# Side-chain edits to a minibinder against a bacterial ACT domain-containing protein

The starting design was an 82-residue minibinder that laid four strands and their adjoining loops against the strands and a helix of its target, a bacterial ACT domain-containing protein.

Target sequence: MEIAKQLAVFLDNRPGALARVCEAFSEAGINIHALSTSDTVDHSVVRMVVDNTQSAIWLLEENGAMVVEDEVLLIDNTNKPGELAKLARALGKAGINIEYLYCATAPKSRKGLLVLRVDDAAKALEALKSV

Starting design: GVVLRLYIFKLPHPRTAPNGPGAISEHTRRDGKMITLKSIIENYVIFVIVEDPDRPITAEDKARAEEVMRAAVAAVEAEVAQ

Predicted complex (target, then binder):
């Protein structure tokens, strides 16, 4: 597991906005490893983990997109029963709040990626090392 | 013509401001026809975008965008202080 950068891209709630971002990444050869969306009244926030954060930011800004970085934990998920419960219990014991999480796991895959946003990533990383 | 846009997003949780809260970062598109200013204060993210499809952004227009950004930063700082 590791601390990594996640991009948060602010898109208008208009048809085609996400497709345009994905097309720009495809043209630049940038892979998206995980993606999650959430909506506000006026905009969508698209969260993504990509294979080259700095190139992705530059590309997004060159195309007029609004983007910021966040810190997240990337956790190799073995897709085993109780794995998430162990992580959640360890974080709770350490007093660390989970702000959000999302997964990129196929149902039949034994491996996936867990993206975790917490209030203290460095403390969370230490707490999870002892699990 | 020149178009200036201001966006203020309030997000559910605070973000790290790389150069400190309220610091202004800048990206100028290669053709010079768009400048994006960005600032982060706690859970607020502020963007000011100045764009002209016909010509590179002038220093005067950039200075106006910077003034708008500074005013927005001050307003968000006051909001957070409550």
């Amino acid at each position: 597991m590791e601390i990594a950068k996640q991009l948060a891209v602010f898109l208008d709630n208009r048809p085609g906005a996400l497709a345009r971002v994905c097309e720009a990444f495809s043209e630049a050869g940038i892979n998206i490893h995980a993606l999650s969306t959430s909506d506000t009244v006026d905009h969508s926030v698209v969260r993504m983990v990509v294979d080259n954060t700095q190139s992705a930011i530059w590309l997004l800004e060159e195309n007029g997109a609004m983007v910021v970085e966040d810190e997240v934990l990337l956790i190799d998920n073995t897709n085993k029963p109780g794995e998430l419960a162990k992580l959640a219990r360890a974080l709770g014991k350490a007093g660390i709040n989970i702000e959000y999480l999302y997964c990129a796991t196929a149902p039949k895959s034994r491996k996936g990626l867990l993206v975790l946003r917490v209030d203290d990533a460095a403390k969370a990383l230490e707490a999870l090392k002892s699990v | 013509g020149v178009v200036l846009r201001l966006y203020i997003f309030k997000l559910p949780h605070p973000r790290t401001a790389p150069n400190g809260p309220g610091a202004i970062s800048e990206h100028t598109r290669r053709d010079g026809k768009m400048i994006t200013l960005k600032s982060i204060i706690e859970n607020y993210v502020i963007f000011v975008i100045v764009e002209d499809p016909d010509r590179p952004i002038t220093a005067e227009d950039k200075a106006r965008a910077e003034e708008v950004m500074r005013a927005a930063v001050a307003a968000v700082e006051a909001e957070v202080a409550q």

The binder's Tyr7, Phe9, Leu11, Phe47 and Ile49 covered a hydrophobic patch formed by the target's Phe10 and Met66. The binder's His27, Arg29, Arg30 and Lys38 met the target helix bearing Trp58, Glu61 and Glu62, while its loop residues 13 to 15 reached the target's Asp70, Glu99 and Arg117.

Each round edited the best design so far, the incumbent. All structures and binding effects came from computation rather than experiment.

## Round 1: phenylalanine 9 to leucine, arginine 15 to lysine, histidine 27 to lysine, methionine 34 to tyrosine

Predicted affinity fell sharply with these edits. They disturbed the binder's contacts with the hydrophobic patch, the helix and the target's Asp70 at once. The variant could not be placed reliably, so no particular contact could be blamed.

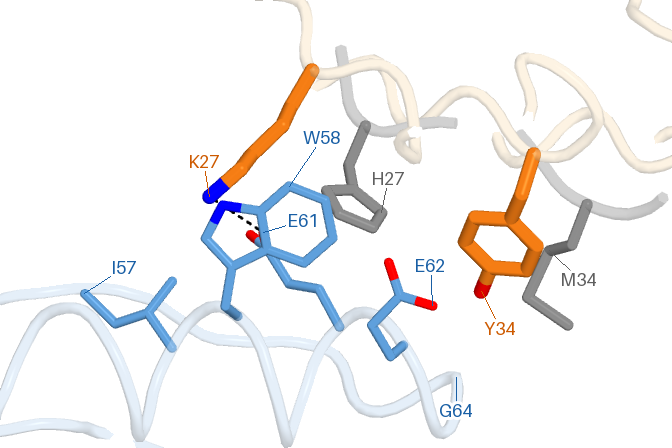
Histidine 27 to lysine and methionine 34 to tyrosine, old side chains gray and new orange, with target Trp58, Glu61, Glu62 and Gly64 in blue. These views use one predicted model apiece and draw its polar contacts as dashes; the text goes by what most predictions agree on, which may be fewer bonds.

## Round 2: phenylalanine 9 to glutamine, histidine 27 to tyrosine, arginine 29 to asparagine, lysine 38 to leucine

Predicted binding was again far weaker, and no dependable complex emerged. Leucine cannot reproduce the bonds from the binder's Lys38 to the target's Glu61 and Val67 backbone, and glutamine is a polar substitute for a packed ring. Either may have contributed.

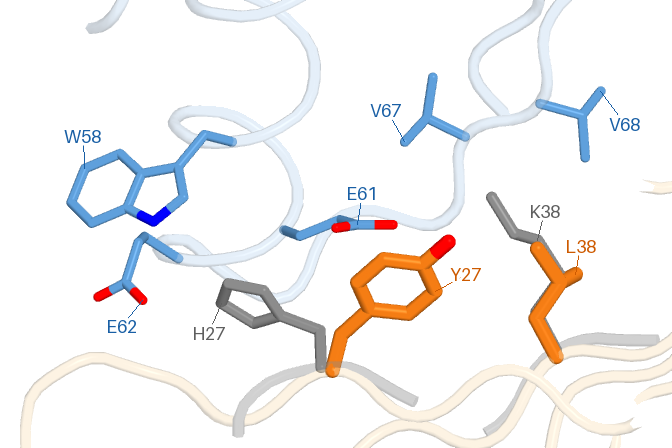
Histidine 27 to tyrosine and lysine 38 to leucine, overlaid on the earlier pose, with target Trp58, Glu61 and Val67.

## Round 3: phenylalanine 9 to tyrosine, leucine 11 to phenylalanine, arginine 30 to tyrosine, lysine 38 to methionine

This set was predicted to weaken binding greatly, leaving the starting design as incumbent. It enlarged two side chains beside the target's Phe10 and removed two positive charges near the acidic helix. Without a trustworthy pose, crowding and lost charge pairing remained conjectures.

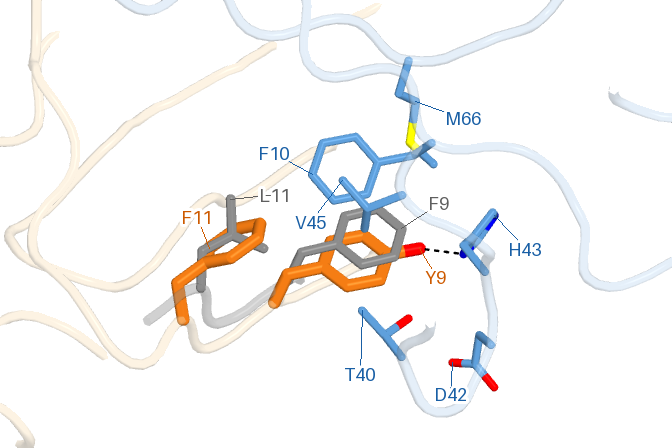
Phenylalanine 9 to tyrosine and leucine 11 to phenylalanine, with target Phe10, His43 and Met66.

## Round 4: arginine 15 to proline, glutamate 51 to aspartate

Predicted affinity rose, and both edits were carried forward. Proline gave up the salt bridge to the target's Asp70 but still touched its Val68, while the binder's Thr16 gained packing and a backbone hydrogen bond with target Glu69. Proline may have favorably reshaped the loop, although the edit at position 51, which made no lasting target contact, was not tested separately.

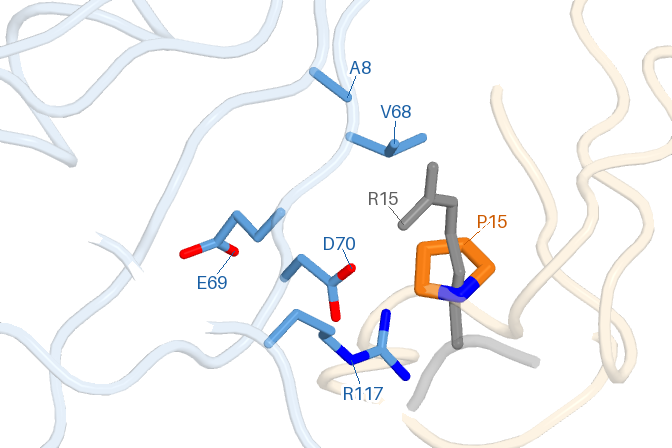
Arginine 15 to proline, with target Val68, Glu69 and Asp70.

## Round 5: histidine 27 to asparagine, arginine 30 to asparagine, lysine 38 to methionine, valine 45 to isoleucine

The modelled interface deteriorated severely. Neither asparagine retained packing against the target's Trp58, and the salt bridges to its Glu61 and Glu62 disappeared, as did the hydrogen bond to its Val67 backbone. The binder's Ile45 newly reached target Phe10, apparently too little to offset a looser hold on the helix.

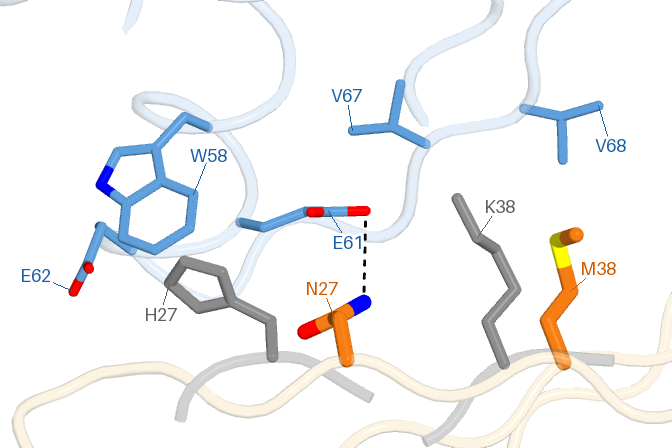
Histidine 27 to asparagine and lysine 38 to methionine, with target Trp58, Glu61 and Val67.

## Round 6: proline 15 to valine, methionine 34 to leucine

The pair was predicted to strengthen binding and entered the incumbent. Both positions kept their target partners, Val68 and Gly64 respectively. The binder's His13 gained contacts with target Arg47 and Tyr100, and binder Thr16 exchanged target Glu69 for a hydrogen bond to Asp70. Any benefit may therefore have come through neighboring loop residues.

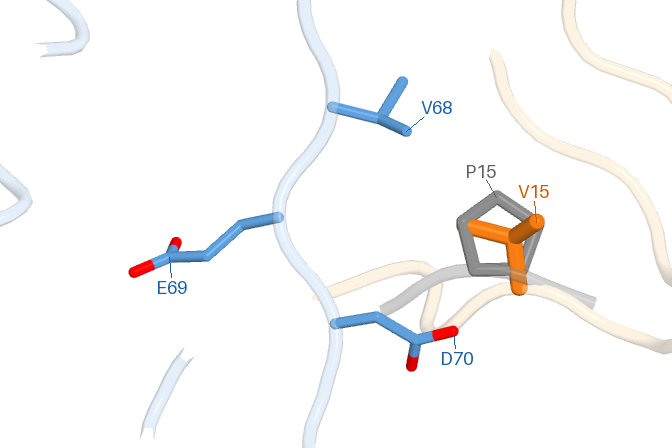
Proline 15 to valine, with target Val68, Glu69 and Asp70.

## Round 7: histidine 27 to arginine

With arginine here, predicted affinity fell. It formed salt bridges with the target's Glu61 and Glu62 but stopped packing against the latter, and the binder's Arg30 lost contact with target Trp58. Close fit seemed to matter more at this position than complementary charge.

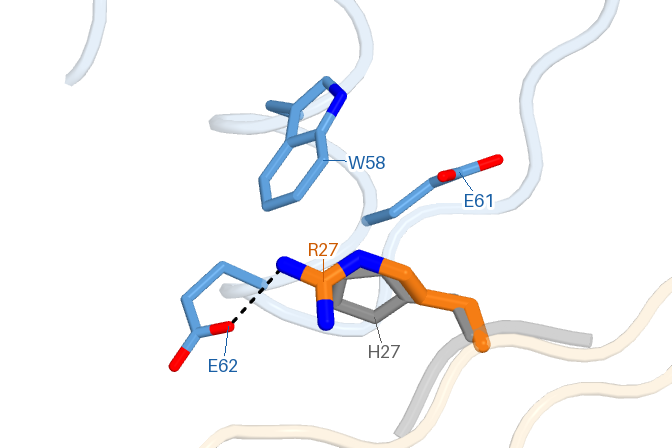
Histidine 27 to arginine, with target Trp58, Glu61 and Glu62.

## Round 8: alanine 75 to arginine

Predicted binding was stronger, and the arginine was retained. Position 75 lay in the binder's helix and had no persistent target contact before or after, so the contacts did not explain the gain.

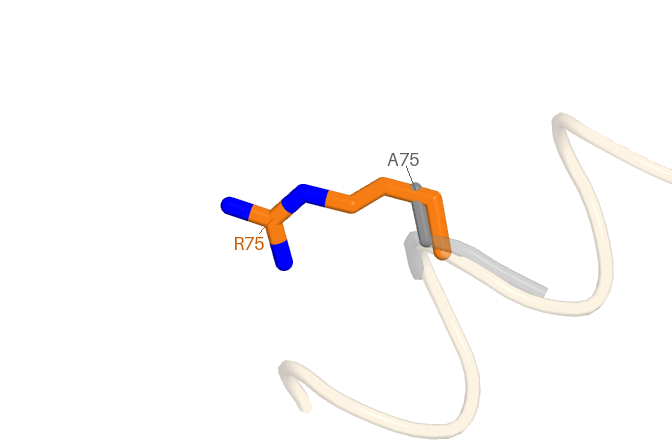
Alanine 75 to arginine, with no target residue near enough to draw.

## Round 9: aspartate 61 to glutamate

Predicted affinity was essentially unchanged, and the edit was not adopted. It preserved the charge at a binder helix position that did not engage the target. Elsewhere, the binder's His27 lost its packing against target Trp58 without evident cost.

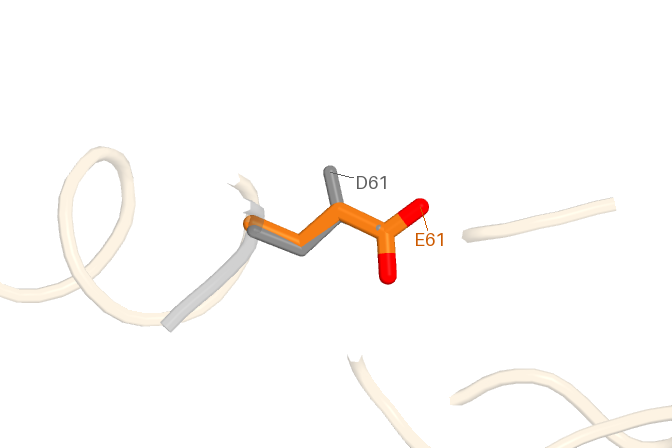
Aspartate 61 to glutamate, with no target residue close enough to show.

## Round 10: proline 12 to glutamate, histidine 13 to tyrosine, histidine 27 to phenylalanine, aspartate 61 to glutamate

The modelled interface improved, and all four edits passed into the incumbent. The binder's Phe27 lay against the target's Trp58, Glu61 and Glu62 without histidine's hydrogen bond, suggesting that a nonpolar ring suited the tryptophan and the glutamates' carbon stems. Binder Tyr13 kept target Glu99 but lost Arg47 and Tyr100, and neither new glutamate engaged the target. No single edit could be credited, though the one at position 61 had been neutral alone.

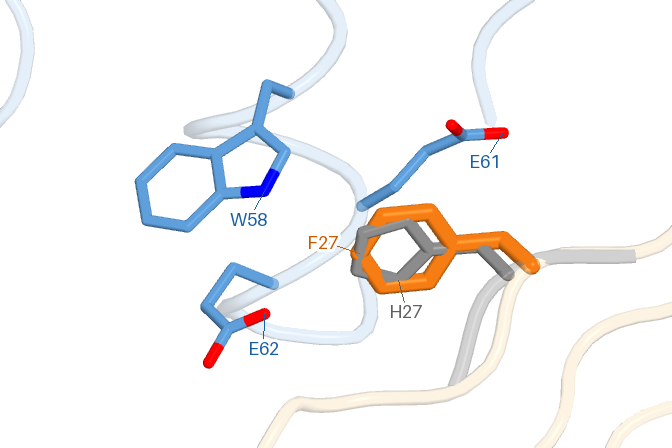
Histidine 27 to phenylalanine, with target Trp58, Glu61 and Glu62.

## Round 11: phenylalanine 9 to serine

Serine was predicted to weaken binding. From the binder's first strand, phenylalanine had spanned the target's Phe10, His43 and Met66, whereas serine reached only Phe10. The small polar side chain probably left the patch poorly covered.

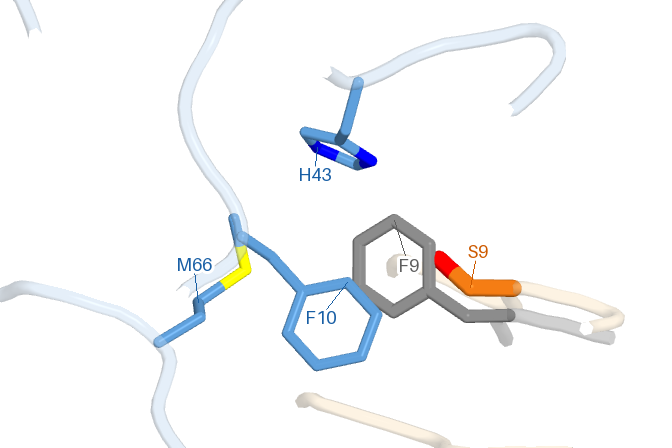
Phenylalanine 9 to serine, with target Phe10, His43 and Met66.

## Round 12: arginine 29 to lysine

Predicted affinity fell despite the conserved charge. Lysine in this loop kept the target's Glu62 and added contact with its Trp58 and a salt bridge to its Glu61. However, binder Phe27 lost target Trp58, and binder Pro14 lost its backbone hydrogen bond to target Arg117. The new contacts may have displaced more useful ones.

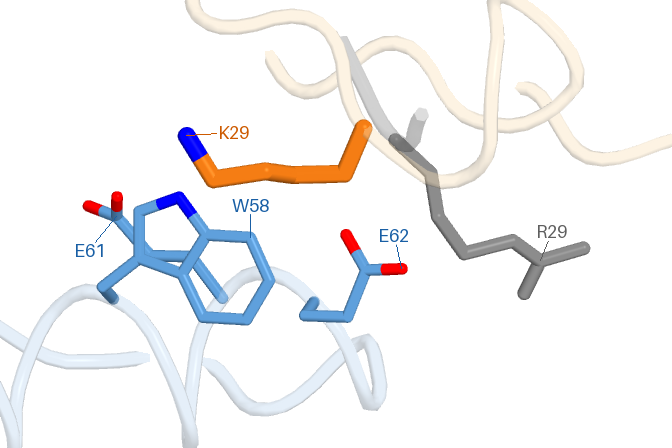
Arginine 29 to lysine, with target Trp58, Glu61 and Glu62.

## Round 13: arginine 30 to methionine, isoleucine 40 to valine

Predicted binding stayed about level, so the incumbent stood. Methionine preserved the packing against the target's Trp58 and Glu62 and the backbone hydrogen bond to Glu62, suggesting that arginine's salt bridge was dispensable. The binder's shorter Val40 only grazed target Val68, which binder Phe47 now contacted.

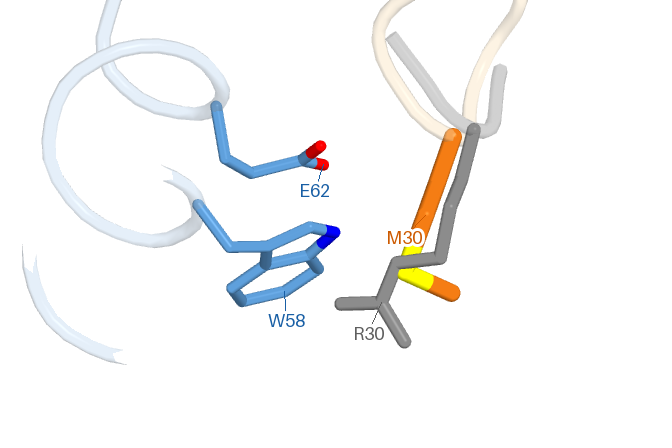
Arginine 30 to methionine, with target Trp58 and Glu62.

## Round 14: tyrosine 13 to arginine, phenylalanine 47 to isoleucine

A large fall in predicted affinity followed. The binder's Arg13 still met target Glu99 and added a hydrogen bond to its backbone. On the binder's fourth strand, Ile47 kept target Met66 but lost Phe10 and Val67. Loss of the broad ring was the likelier cause, although the edits were not separated.

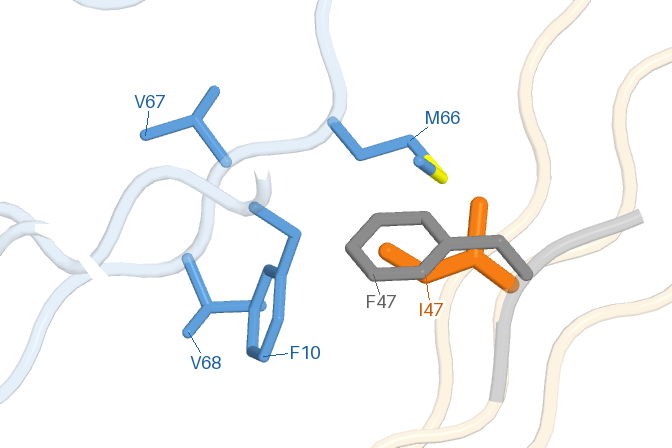
Phenylalanine 47 to isoleucine, with target Phe10, Met66 and Val67.

## Round 15: phenylalanine 9 to methionine, tyrosine 13 to asparagine, proline 14 to tryptophan, threonine 16 to histidine

Predicted binding was weaker than the incumbent's. The binder's Met9 missed target Met66, and its His16 lost threonine's hydrogen bonds to target Asp70, both plausible costs. Binder Asn13 moved from target Glu99 to Arg47 and Tyr100, while binder Trp14 preserved the backbone bond to target Arg117.

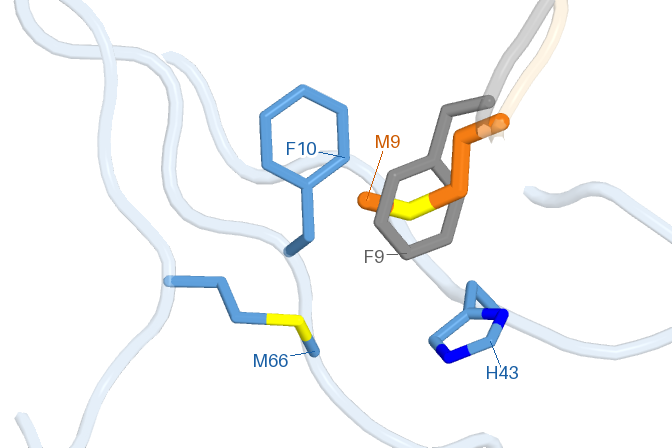
Phenylalanine 9 to methionine, with target Phe10, His43 and Met66.

## Round 16: tyrosine 7 to glycine, valine 15 to glutamine, arginine 29 to tyrosine, phenylalanine 47 to tyrosine

The modelled interface deteriorated greatly, and the binder shifted on the target. Glycine removed most of the packing that position 7 had made with the target's His43 and Met66, binder Tyr47 lost target Phe10, and binder Gln15 only brushed the surface. Both new tyrosines hydrogen-bonded to target Glu61, which apparently could not compensate for a thinner hydrophobic core and lost loop bonds to target Asp70 and Arg117.

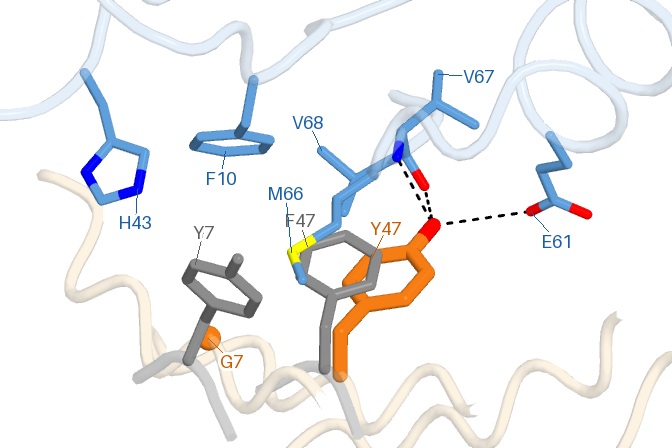
Phenylalanine 47 to tyrosine and tyrosine 7 to glycine, with target Phe10, His43, Glu61 and Met66.

## Round 17: leucine 11 to threonine, glutamate 12 to proline, phenylalanine 27 to serine, arginine 30 to lysine

Together these edits were predicted to weaken binding severely. The binder's Thr11 still touched target Phe10, and its position 12 remained unengaged. Binder Ser27 and Lys30, however, both lost packing against the target's Trp58 and Glu62. As in round 5, uncovering the helix was a likely contributor.

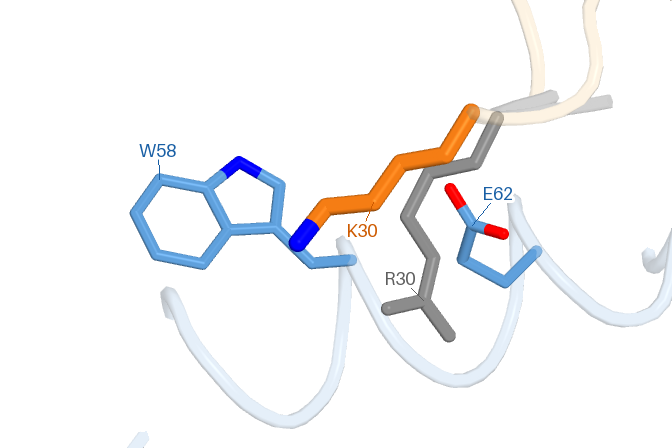
Arginine 30 to lysine, with target Trp58 and Glu62.

## Round 18: leucine 11 to aspartate

Predicted affinity fell with aspartate in this loop. It exchanged leucine's packing against the target's Phe10 for a salt bridge with the target's Arg47. The ion pair probably did not repay the lost hydrophobic contact and the cost of stripping water from a carboxylate.

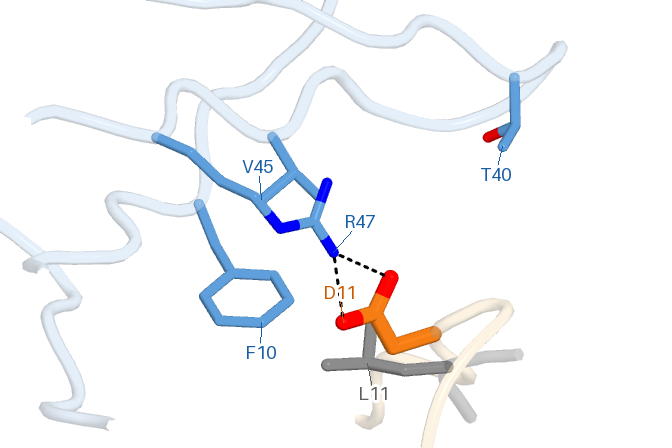
Leucine 11 to aspartate, with target Phe10 and Arg47.

## The final design and what the predictions favored

The best design was the incumbent from round 10, with far stronger predicted binding than the start and a confidently modelled interface. It carried the new residues Glu12, Tyr13, Val15, Phe27, Leu34, Asp51, Glu61 and Arg75.

Final design: GVVLRLYIFKLEYPVTAPNGPGAISEFTRRDGKLITLKSIIENYVIFVIVDDPDRPITAEEKARAEEVMRAAVARVEAEVAQ

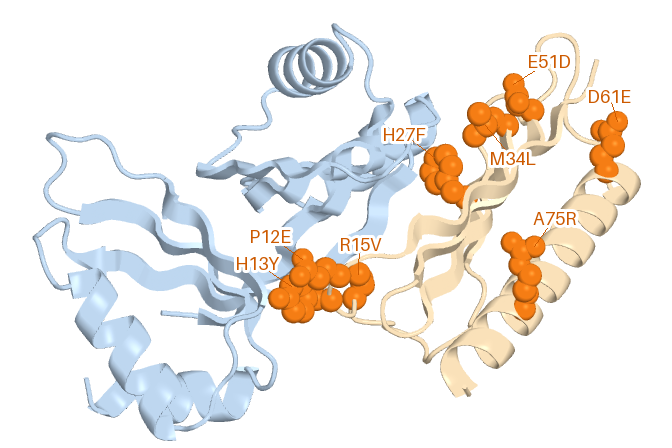
The final complex, with the target pale blue, the binder pale orange and side chains that differ from the start as orange spheres.

Over the target's Phe10 and Met66, the predictions favored broad hydrophobic cover: phenylalanine at binder positions 9 and 47 and leucine at 11, supported by Tyr7 and Ile49. Single edits backed this at positions 9 and 11, while the evidence at 47 came from combinations.

Against the target's helix, they favored an uncharged ring at binder position 27, arginine at 29, and a side chain at 30 that packed against target Trp58, as arginine and methionine did. The binder's Lys38 linked target Glu61 to the Val67 backbone, and every variant lacking it had far weaker predicted binding, though each carried other edits. The binder loop at positions 13 to 16 accepted more change, ending with hydrogen bonds to the target's Asp70 and Arg117.

The predictions disfavored small or polar replacements in the hydrophobic core, edits that uncovered the target's Trp58, and new salt bridges gained at the expense of existing packing.